# Side-chain swaps in a minibinder against an archaeal amino acid-binding protein

The site on this archaeal amino acid-binding protein is a stretch of β-sheet where aliphatic side chains lie among hydroxyl groups, charges and backbone amides. A binder must cover the nonpolar surface without leaving buried polar groups unpaired. All structures and outcomes here are computed, so each verdict reflects a predicted interface rather than a measured affinity.

Target: MIVNAELFVNDLPGQLIGSLEPISLVEGNILGVVHNRDKIIDRRICVNVTFEVDDKRLEKLKDLWQAKDIVISSLGSVHETYNMDYILIGDINAAYIDGLLKKINEATTLDEVSVKHSSKSIKTASHTSLISVKARYEDNLDKIDTILRRECKKANVTYIRGV

Starting binder: SAEEHIEELLDAFLNADFASEKIKRMARYAAKYALERAEKYGSFSKESAEKEFQEGVEKWRNQ

Co-folded model of the target and the binder:
Amino acid sequence: MIVNAELFVNDLPGQLIGSLEPISLVEGNILGVVHNRDKIIDRRICVNVTFEVDDKRLEKLKDLWQAKDIVISSLGSVHETYNMDYILIGDINAAYIDGLLKKINEATTLDEVSVKHSSKSIKTASHTSLISVKARYEDNLDKIDTILRRECKKANVTYIRGV
Amino acid sequence: SAEEHIEELLDAFLNADFASEKIKRMARYAAKYALERAEKYGSFSKESAEKEFQEGVEKWRNQ
């Protein structure tokens, strides 16, 4: 998993490097470090680190940091996201889209969803909606695709993805 | 006809309030792709026309 930690480390020579050593000890992989000398609490300097680690080893990592007198201000997973845009065209309204979103939320988890509706086309007398999603896994998008293909076919709604 | 349906899809994209210029360029490309295939192979069903339009979208994205 990818994790971001905000640490407060004593402002002494070698302490920055010493704060990163526990990550290696738990077989973590450092992806990035940001050192902010302007953010000081109790003579400690802020260090933001992003790293990859096995979730089973995270408690040991916290113990190692605490043993080094490092203050953990925040510790949380950073999600890589998969983005997809879908366009639906047909005799649709907000209630229909709400029904689709409810079915999607029952089947899978999304990090973000947004919907934009467009006015009825004069030429075709149809409505167009854009559904934009961010999901944690490709499997989430596979489930959405299955639902949209099924429901749009039932309702004679055109479904275009990857916009 | 399939050609009329493809033109209706293009119109929906071009007239959507949310459509950026990027979306419009994609829709024009996808419509051209689908129309060329409809002309080459004769009448398509509505479902086939939608499939060809979707393939055009994927080709655009992979450029």

The binder has three helices and 63 residues; every residue numbered above 63 belongs to the target. Each design is made from, and compared with, the template, meaning the best sequence so far. Swaps carry forward only when their design becomes the template.

1. A12M+E50Q+E58D+R61H. In helix 1, A12 rests on target I89. In helix 3, E50 hydrogen-bonds to T158, E58 grazes R161, and R61 bonds to the G162 backbone. The design ranks lower. M12 reaches further, to S126 and H127, while Q50 trades the T158 bond for one to the Y159 backbone. D58 makes no lasting contact, and H61 keeps the G162 bond. Methionine may crowd its site, although no swap is isolated.

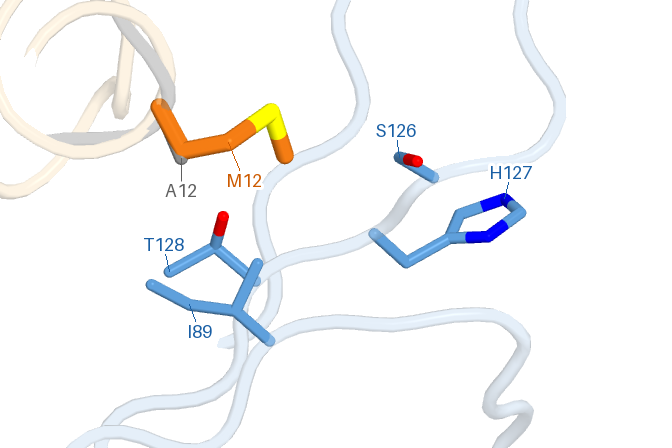
A12M beside I89, S126, H127 and T128, with the old side chain gray, the new one orange and target residues blue. The close-ups each come from a single predicted structure, whose polar contacts are dashed; only those that persist from model to model count as bonds in the text.

2. E8V+N15D+K46E. E8 lies against target T124, N15 brushes S118, and K46 hydrogen-bonds to N156. The ranking is essentially unchanged, and the template stays. V8 still meets T124 and D15 bonds to S121, while E46 loses N156. Elsewhere, A16 gains contact with T128 and Q54 with R161. These peripheral exchanges may cancel or simply matter little.

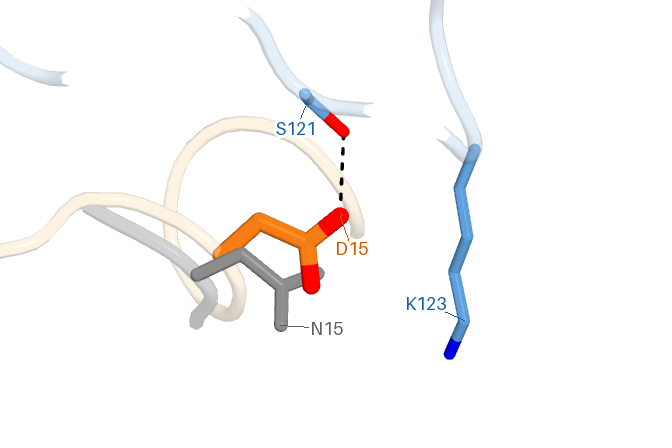
N15D with target S121 and K123.

3. A12W+E50S+F53Y+V57Y. A12 touches target I89, E50 bonds to T158, F53 covers I160, and V57 skims I160 through G162. The modelled interface deteriorates sharply. No reliable binding mode emerges, so new contacts cannot be read. Large aromatic rings at positions 12 and 57 could hold the helices off the sheet.

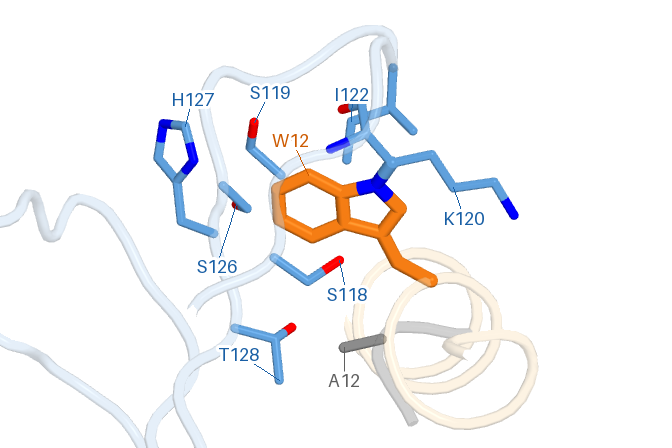
A12W near target S118, I122, S126, H127 and T128.

4. D11N+F13G+M26L+K46R. D11 bonds to target S121 and touches K123, and F13 spans I87, I89, I160 and V163. M26, in helix 2, meets V163, and K46 bonds to N156. Predicted affinity is much lower, and the binder's placement is uncertain. F13G is a likely contributor, since glycine removes the cover over the nonpolar patch and tends to destabilize helices.

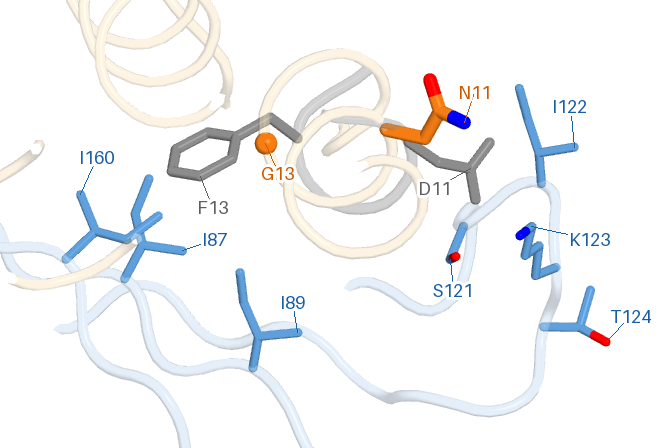
F13G+D11N with target I87, I89, S121, K123 and I160.

5. F13V+F53W+Q54E. F13 lies across the target's aliphatic patch, F53 contacts I160, and Q54 bonds to the R161 backbone. This design underperforms in silico. V13 retains only I87, W53 stays on I160, and E54 exchanges the backbone bond for a salt bridge with R149. Valine may be too short to reach I89, and glutamate lacks the amide with which glutamine can donate a hydrogen bond.

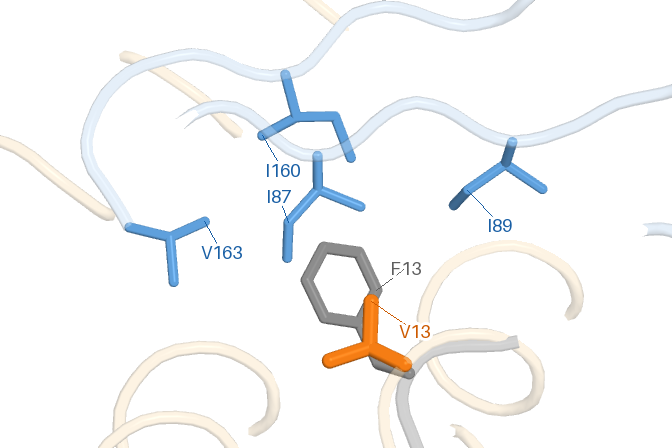
F13V with target I87, I89, I160 and V163.

6. E8N+E50R+E58D. E8 touches target T124, E50 lies against T158 and bonds to it, and E58 only grazes R161. The predicted effect is positive, and this design becomes the template. N8 remains by T124, R50 touches T158 without the bond, and D58 has no persistent partner. The contacts do not explain the gain; the binder's reduced negative charge is one possibility.

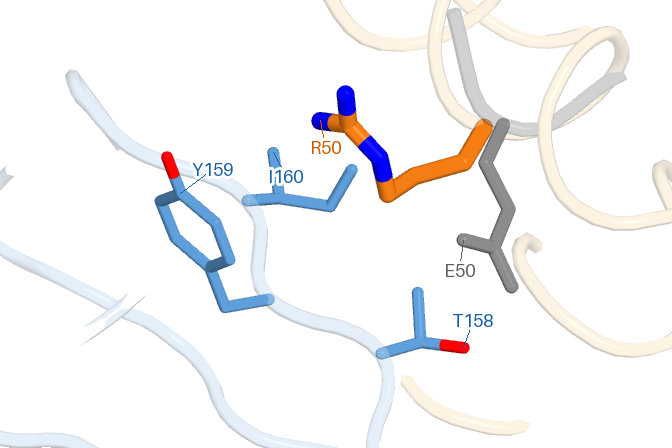
E50R with target T158, Y159 and I160.

7. A12I+R50P+V57T+R61L. A12 meets target I89, R50 meets T158, V57 is marginally close to I160 through G162, and R61 bonds to the G162 backbone. The design ranks far lower and yields no trustworthy complex. Proline probably distorts helix 3, leucine cannot make arginine's side-chain hydrogen bond, and isoleucine may be too bulky at position 12.

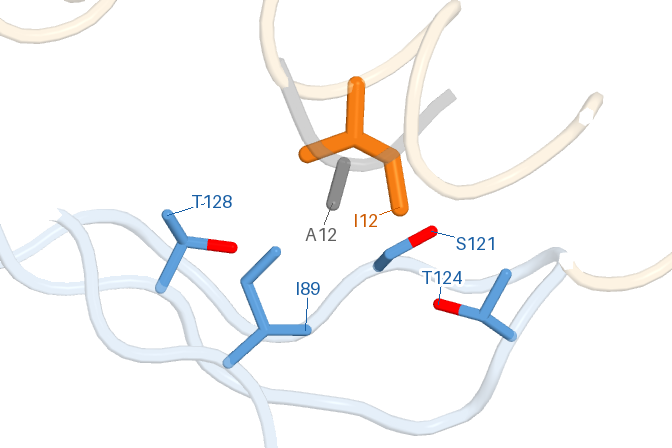
A12I, overlaid on the template's pose, with target I89, S121, T124 and T128.

8. A12V+F13G+D17N. A12 and F13 share target I89, with F13 also covering I87, I160 and V163. D17, in the loop after helix 1, hydrogen-bonds to S118 and S119. The predicted effect is strongly negative, and the docking is unresolved. Glycine again strips the nonpolar patch of its cover, so the milder D17N cannot be judged separately.

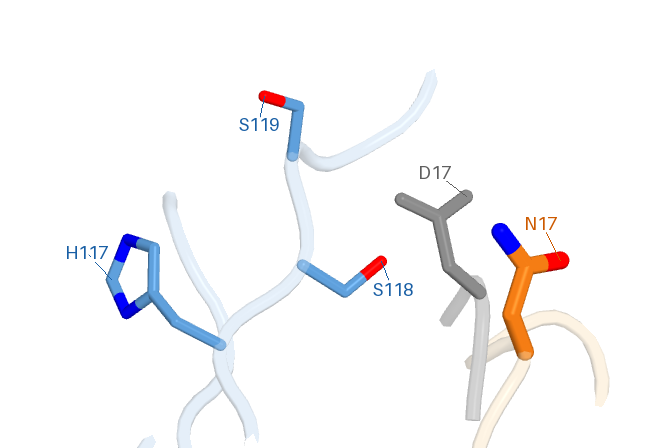
D17N with target H117, S118 and S119.

9. F18L+F53Y+Q54H. The loop residue F18 sits among target I87, K116, S118, T128, S129 and L130. F53 touches I160, and Q54 lies along I160 and R161, bonding to the latter's backbone. The design underperforms badly in silico, with no dependable orientation. Leucine may fill the broad F18 site poorly, while tyrosine brings a hydroxyl toward nonpolar I160.

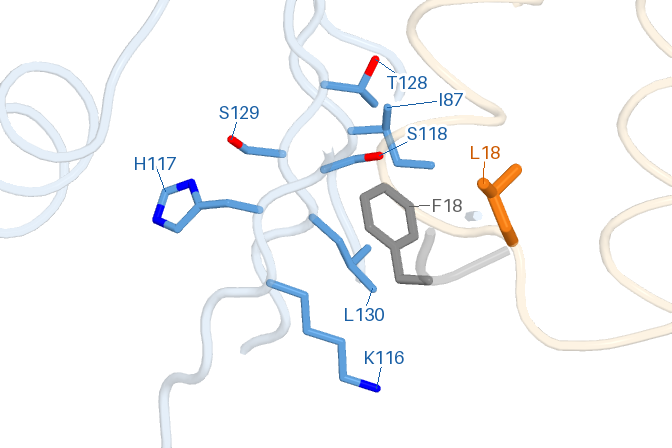
F18L, overlaid on the template's pose, with target I87, K116, S118, T128 and L130.

10. A16Y+D17A+Q54H. A16 rests against target T128, D17 bonds to S118 and S119, and Q54 bonds to the R161 backbone. Predicted affinity is far lower, and the model cannot place the binder with assurance. Alanine lacks aspartate's hydrogen-bonding side chain, and tyrosine may not fit against T128. Either could unseat the loop carrying F18.

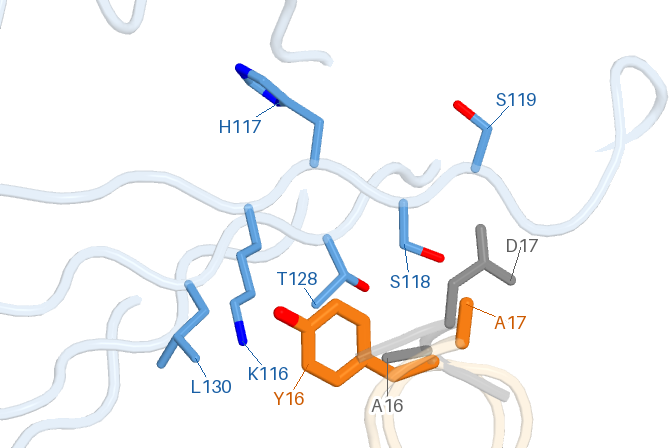
A16Y+D17A with target K116, S118, S119, T128 and L130.

11. A12Q+M26R+F53L+R61K. A12, M26 and F53 touch target I89, V163 and I160, respectively, and R61 bonds to G162. A large deterioration of the modelled interface follows, leaving no credible arrangement to inspect. Glutamine and arginine put long polar side chains against aliphatic partners, where the cost of shedding water would probably go unrepaid.

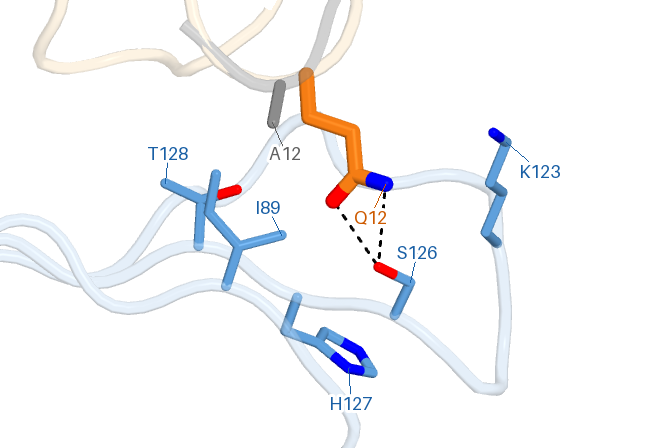
A12Q with target I89, K123, S126, H127 and T128.

12. D11E+A12D+V57A. D11 engages target S121 and K123, A12 touches I89, and V57 skirts I160 through G162. The design ranks much lower, and its position on the target is ill defined. A carboxylate buried against I89 is a plausible cause, though the other swaps may contribute.

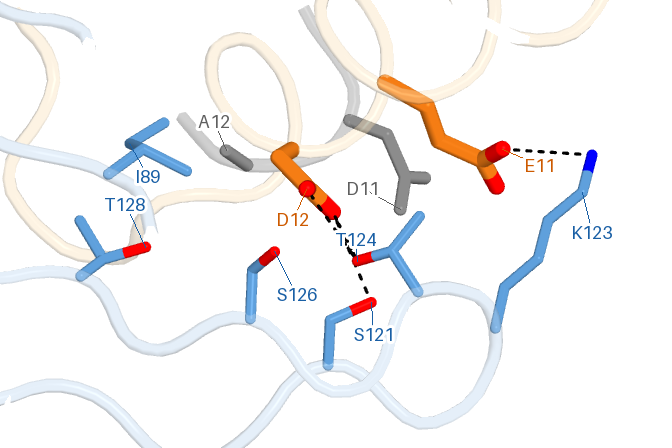
A12D+D11E with target I89, S121, K123 and T124.

13. A12W+F18N+Q54Y. A12 contacts target I89, F18 occupies the site between I87, K116 and L130, and Q54 bonds to the R161 backbone. The predicted effect is heavily negative, with no convincing complex. Asparagine is probably too small and polar to replace the phenyl ring, and both new aromatics could obstruct the fit.

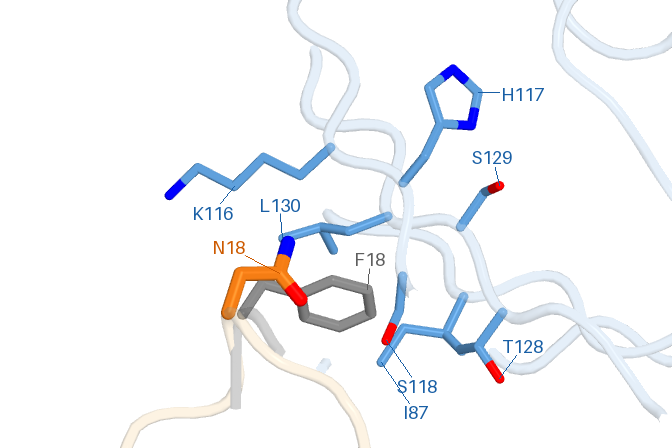
F18N, overlaid on the template's pose, with target I87, K116, S118, T128 and L130.

14. F18L+M26S+K46R. F18 fills its site beside target I87, M26 touches V163, and K46 now only brushes N156 and T158. The design underperforms by a wide margin in silico. L18 stays in the site and adds H117 but loses I87. S26 scarcely reaches V163, and R46 remains marginal. Although V57 gains G162, D17 loses its bonds to S119 and its close fit against S118, suggesting that the phenyl ring helps position the whole loop.

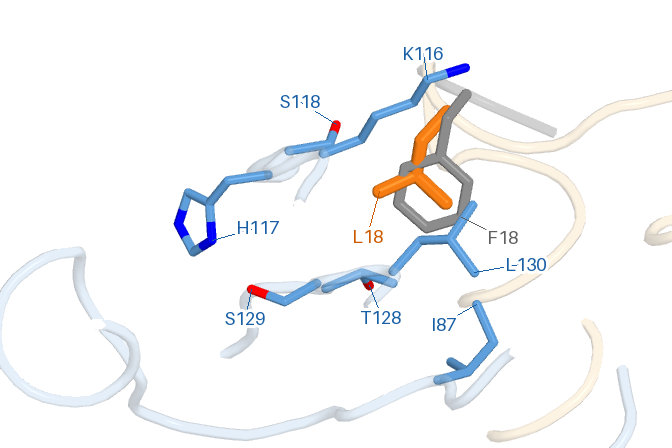
F18L with target I87, K116, H117, S118, T128 and L130.

15. I23A+M26F+F53H. I23 and M26 in helix 2 both contact target V163, and F53 contacts I160. The modelled interface deteriorates severely, and no pose can be trusted. Alanine withdraws nonpolar surface, phenylalanine is less adaptable than methionine, and histidine adds polarity. Together they may disturb the binder's core as well as its interface.

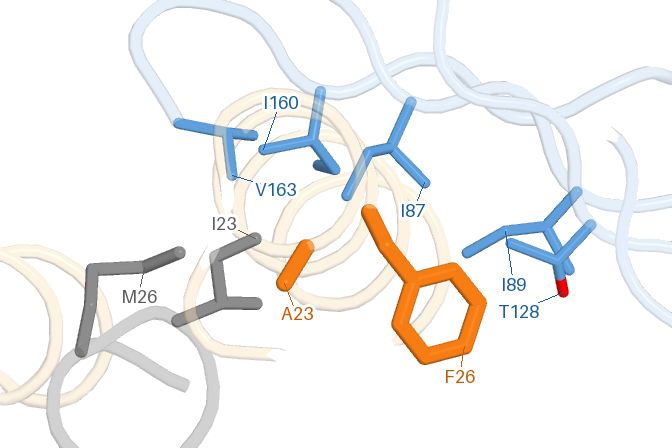
M26F+I23A, overlaid on the template's pose, with target I87, I89, I160 and V163.

16. L10R+F13I+F44E. Neither L10 nor the loop residue F44 has a regular target partner, whereas F13 covers I87, I89, I160 and V163. The design ranks higher and becomes the template. I13 keeps I87 and I89, V57 settles onto I160, and D17 loses a bond to S119. Isoleucine may let helix 3 approach more closely while still reaching I89, which valine missed. R10 and E44 make no lasting target contact, but could contribute indirectly.

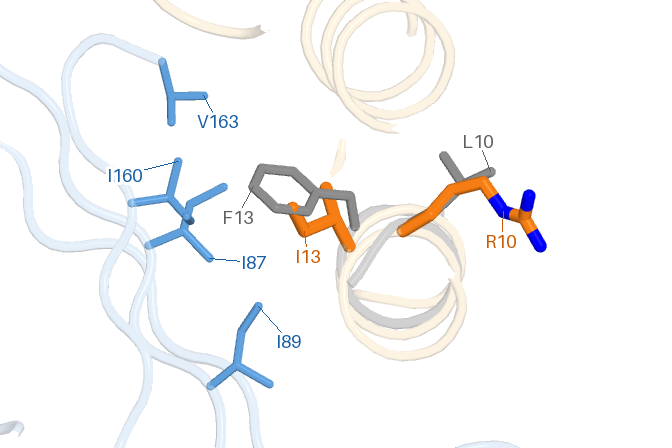
F13I+L10R with target I87, I89, I160 and V163.

17. N8E+I13F+R50E+D58E. These swaps restore starting residues. N8 grazes target T124, I13 touches I87 and I89, R50 touches T158, and D58 brushes R161. Predicted affinity is much lower. F13 regains I160 and V163, E50 bonds to T158, and E58 forms a salt bridge with R161. However, E8 has no stable partner, V57 leaves I160, and D17 loses its bond to the S119 backbone. The phenyl ring may displace V57, though added negative charge could also matter.

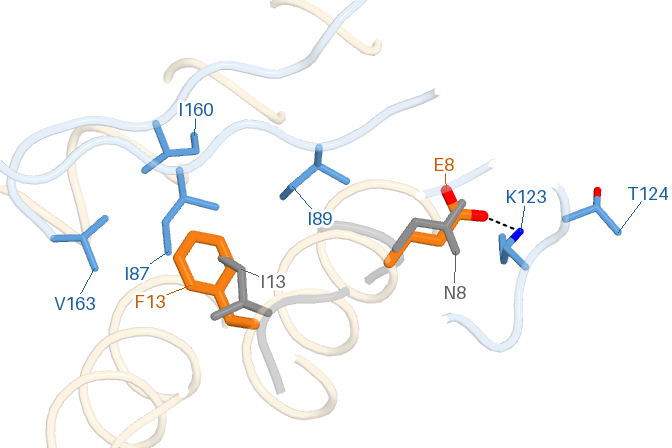
I13F+N8E with target I87, I89, T124, I160 and V163.

18. L9I+A12S+K22R+R50E. L9 and R50 touch target T158, A12 touches I89, and K22 in helix 2 has no consistent partner. This design outperforms the template in silico and replaces it. I9 adds I89, and S12 keeps I89 while bonding to T124. R22 forms a salt bridge with D85 and bonds to the V163 backbone, and E50 recovers the T158 bond. Pairing polar groups around the nonpolar patch probably helps, but the credit cannot be divided.

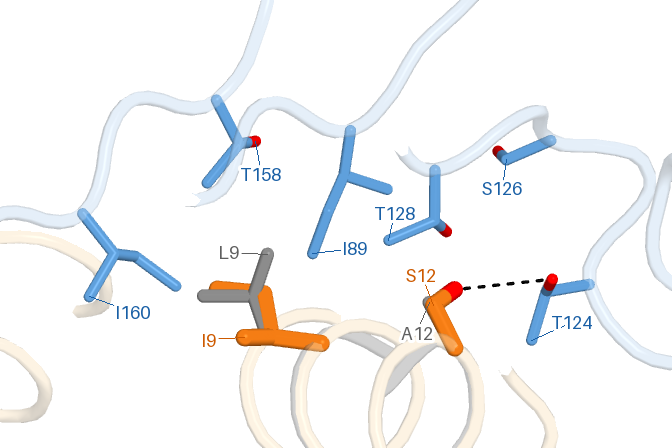
A12S+L9I with target I89, T124, T128, T158 and I160.

19. N8Q+S12Y+M26I+Q54E. N8 skims target T124, S12 touches I89 and bonds to T124, M26 meets V163, and Q54 bonds to the R161 backbone. The predicted effect is negative. Y12 keeps I89, reaches I122 and bonds to S126 instead of T124. Q8 grazes K123, I26 retains V163, and E54 again turns to R149. V57 gains G162 and V163, but I13 loses I89, suggesting that tyrosine's bulk shifts helix 1.

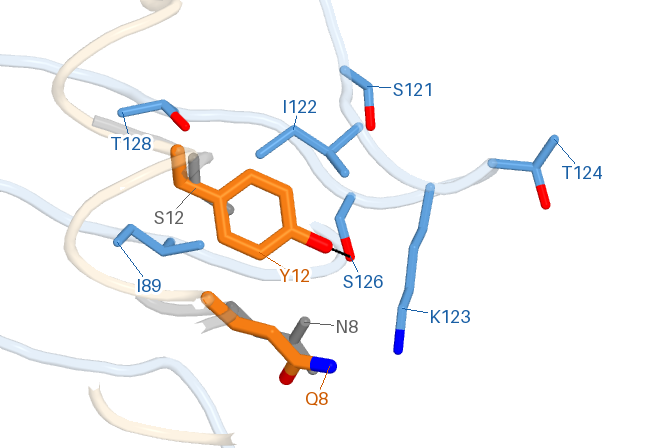
S12Y+N8Q with target I89, I122, K123, T124 and S126.

Design 18 is the best overall. It carries E8N+L9I+L10R+A12S+F13I+K22R+F44E+E58D and ranks far higher than the starting binder, with a confidently predicted interface.

Final binder: SAEEHIENIRDSILNADFASERIKRMARYAAKYALERAEKYGSESKESAEKEFQEGVDKWRNQ

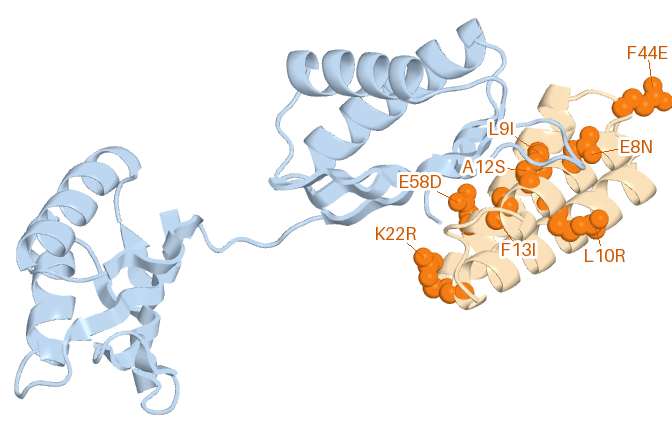
The final complex, with the target pale blue, the binder pale orange and side chains that differ from the start as orange spheres.

The predictions favor close nonpolar coverage of the sheet, although every design combines swaps and single-position preferences remain inferences. Binder I9 and I13 cover target I89, with I13 also reaching I87. F53 and V57 meet I160, and I23 and M26 meet V163. Position 18 appears to need an aromatic ring, as the smaller leucine and asparagine occur only in much lower-ranked designs. Position 12 favors a small, uncharged residue, with serine able to bond to T124.

Around this center, the predictions favor polar side chains with specific partners: binder D11 with target K123, D17 with S118 and S119, R22 with D85 and the V163 backbone, E50 with T158, and Q54 with the R161 backbone. They argue against bulk or charge at position 12, glycine or valine at 13, proline within helix 3, and glutamate at 54, whose salt bridge to R149 accompanies lower predicted affinity both times it appears.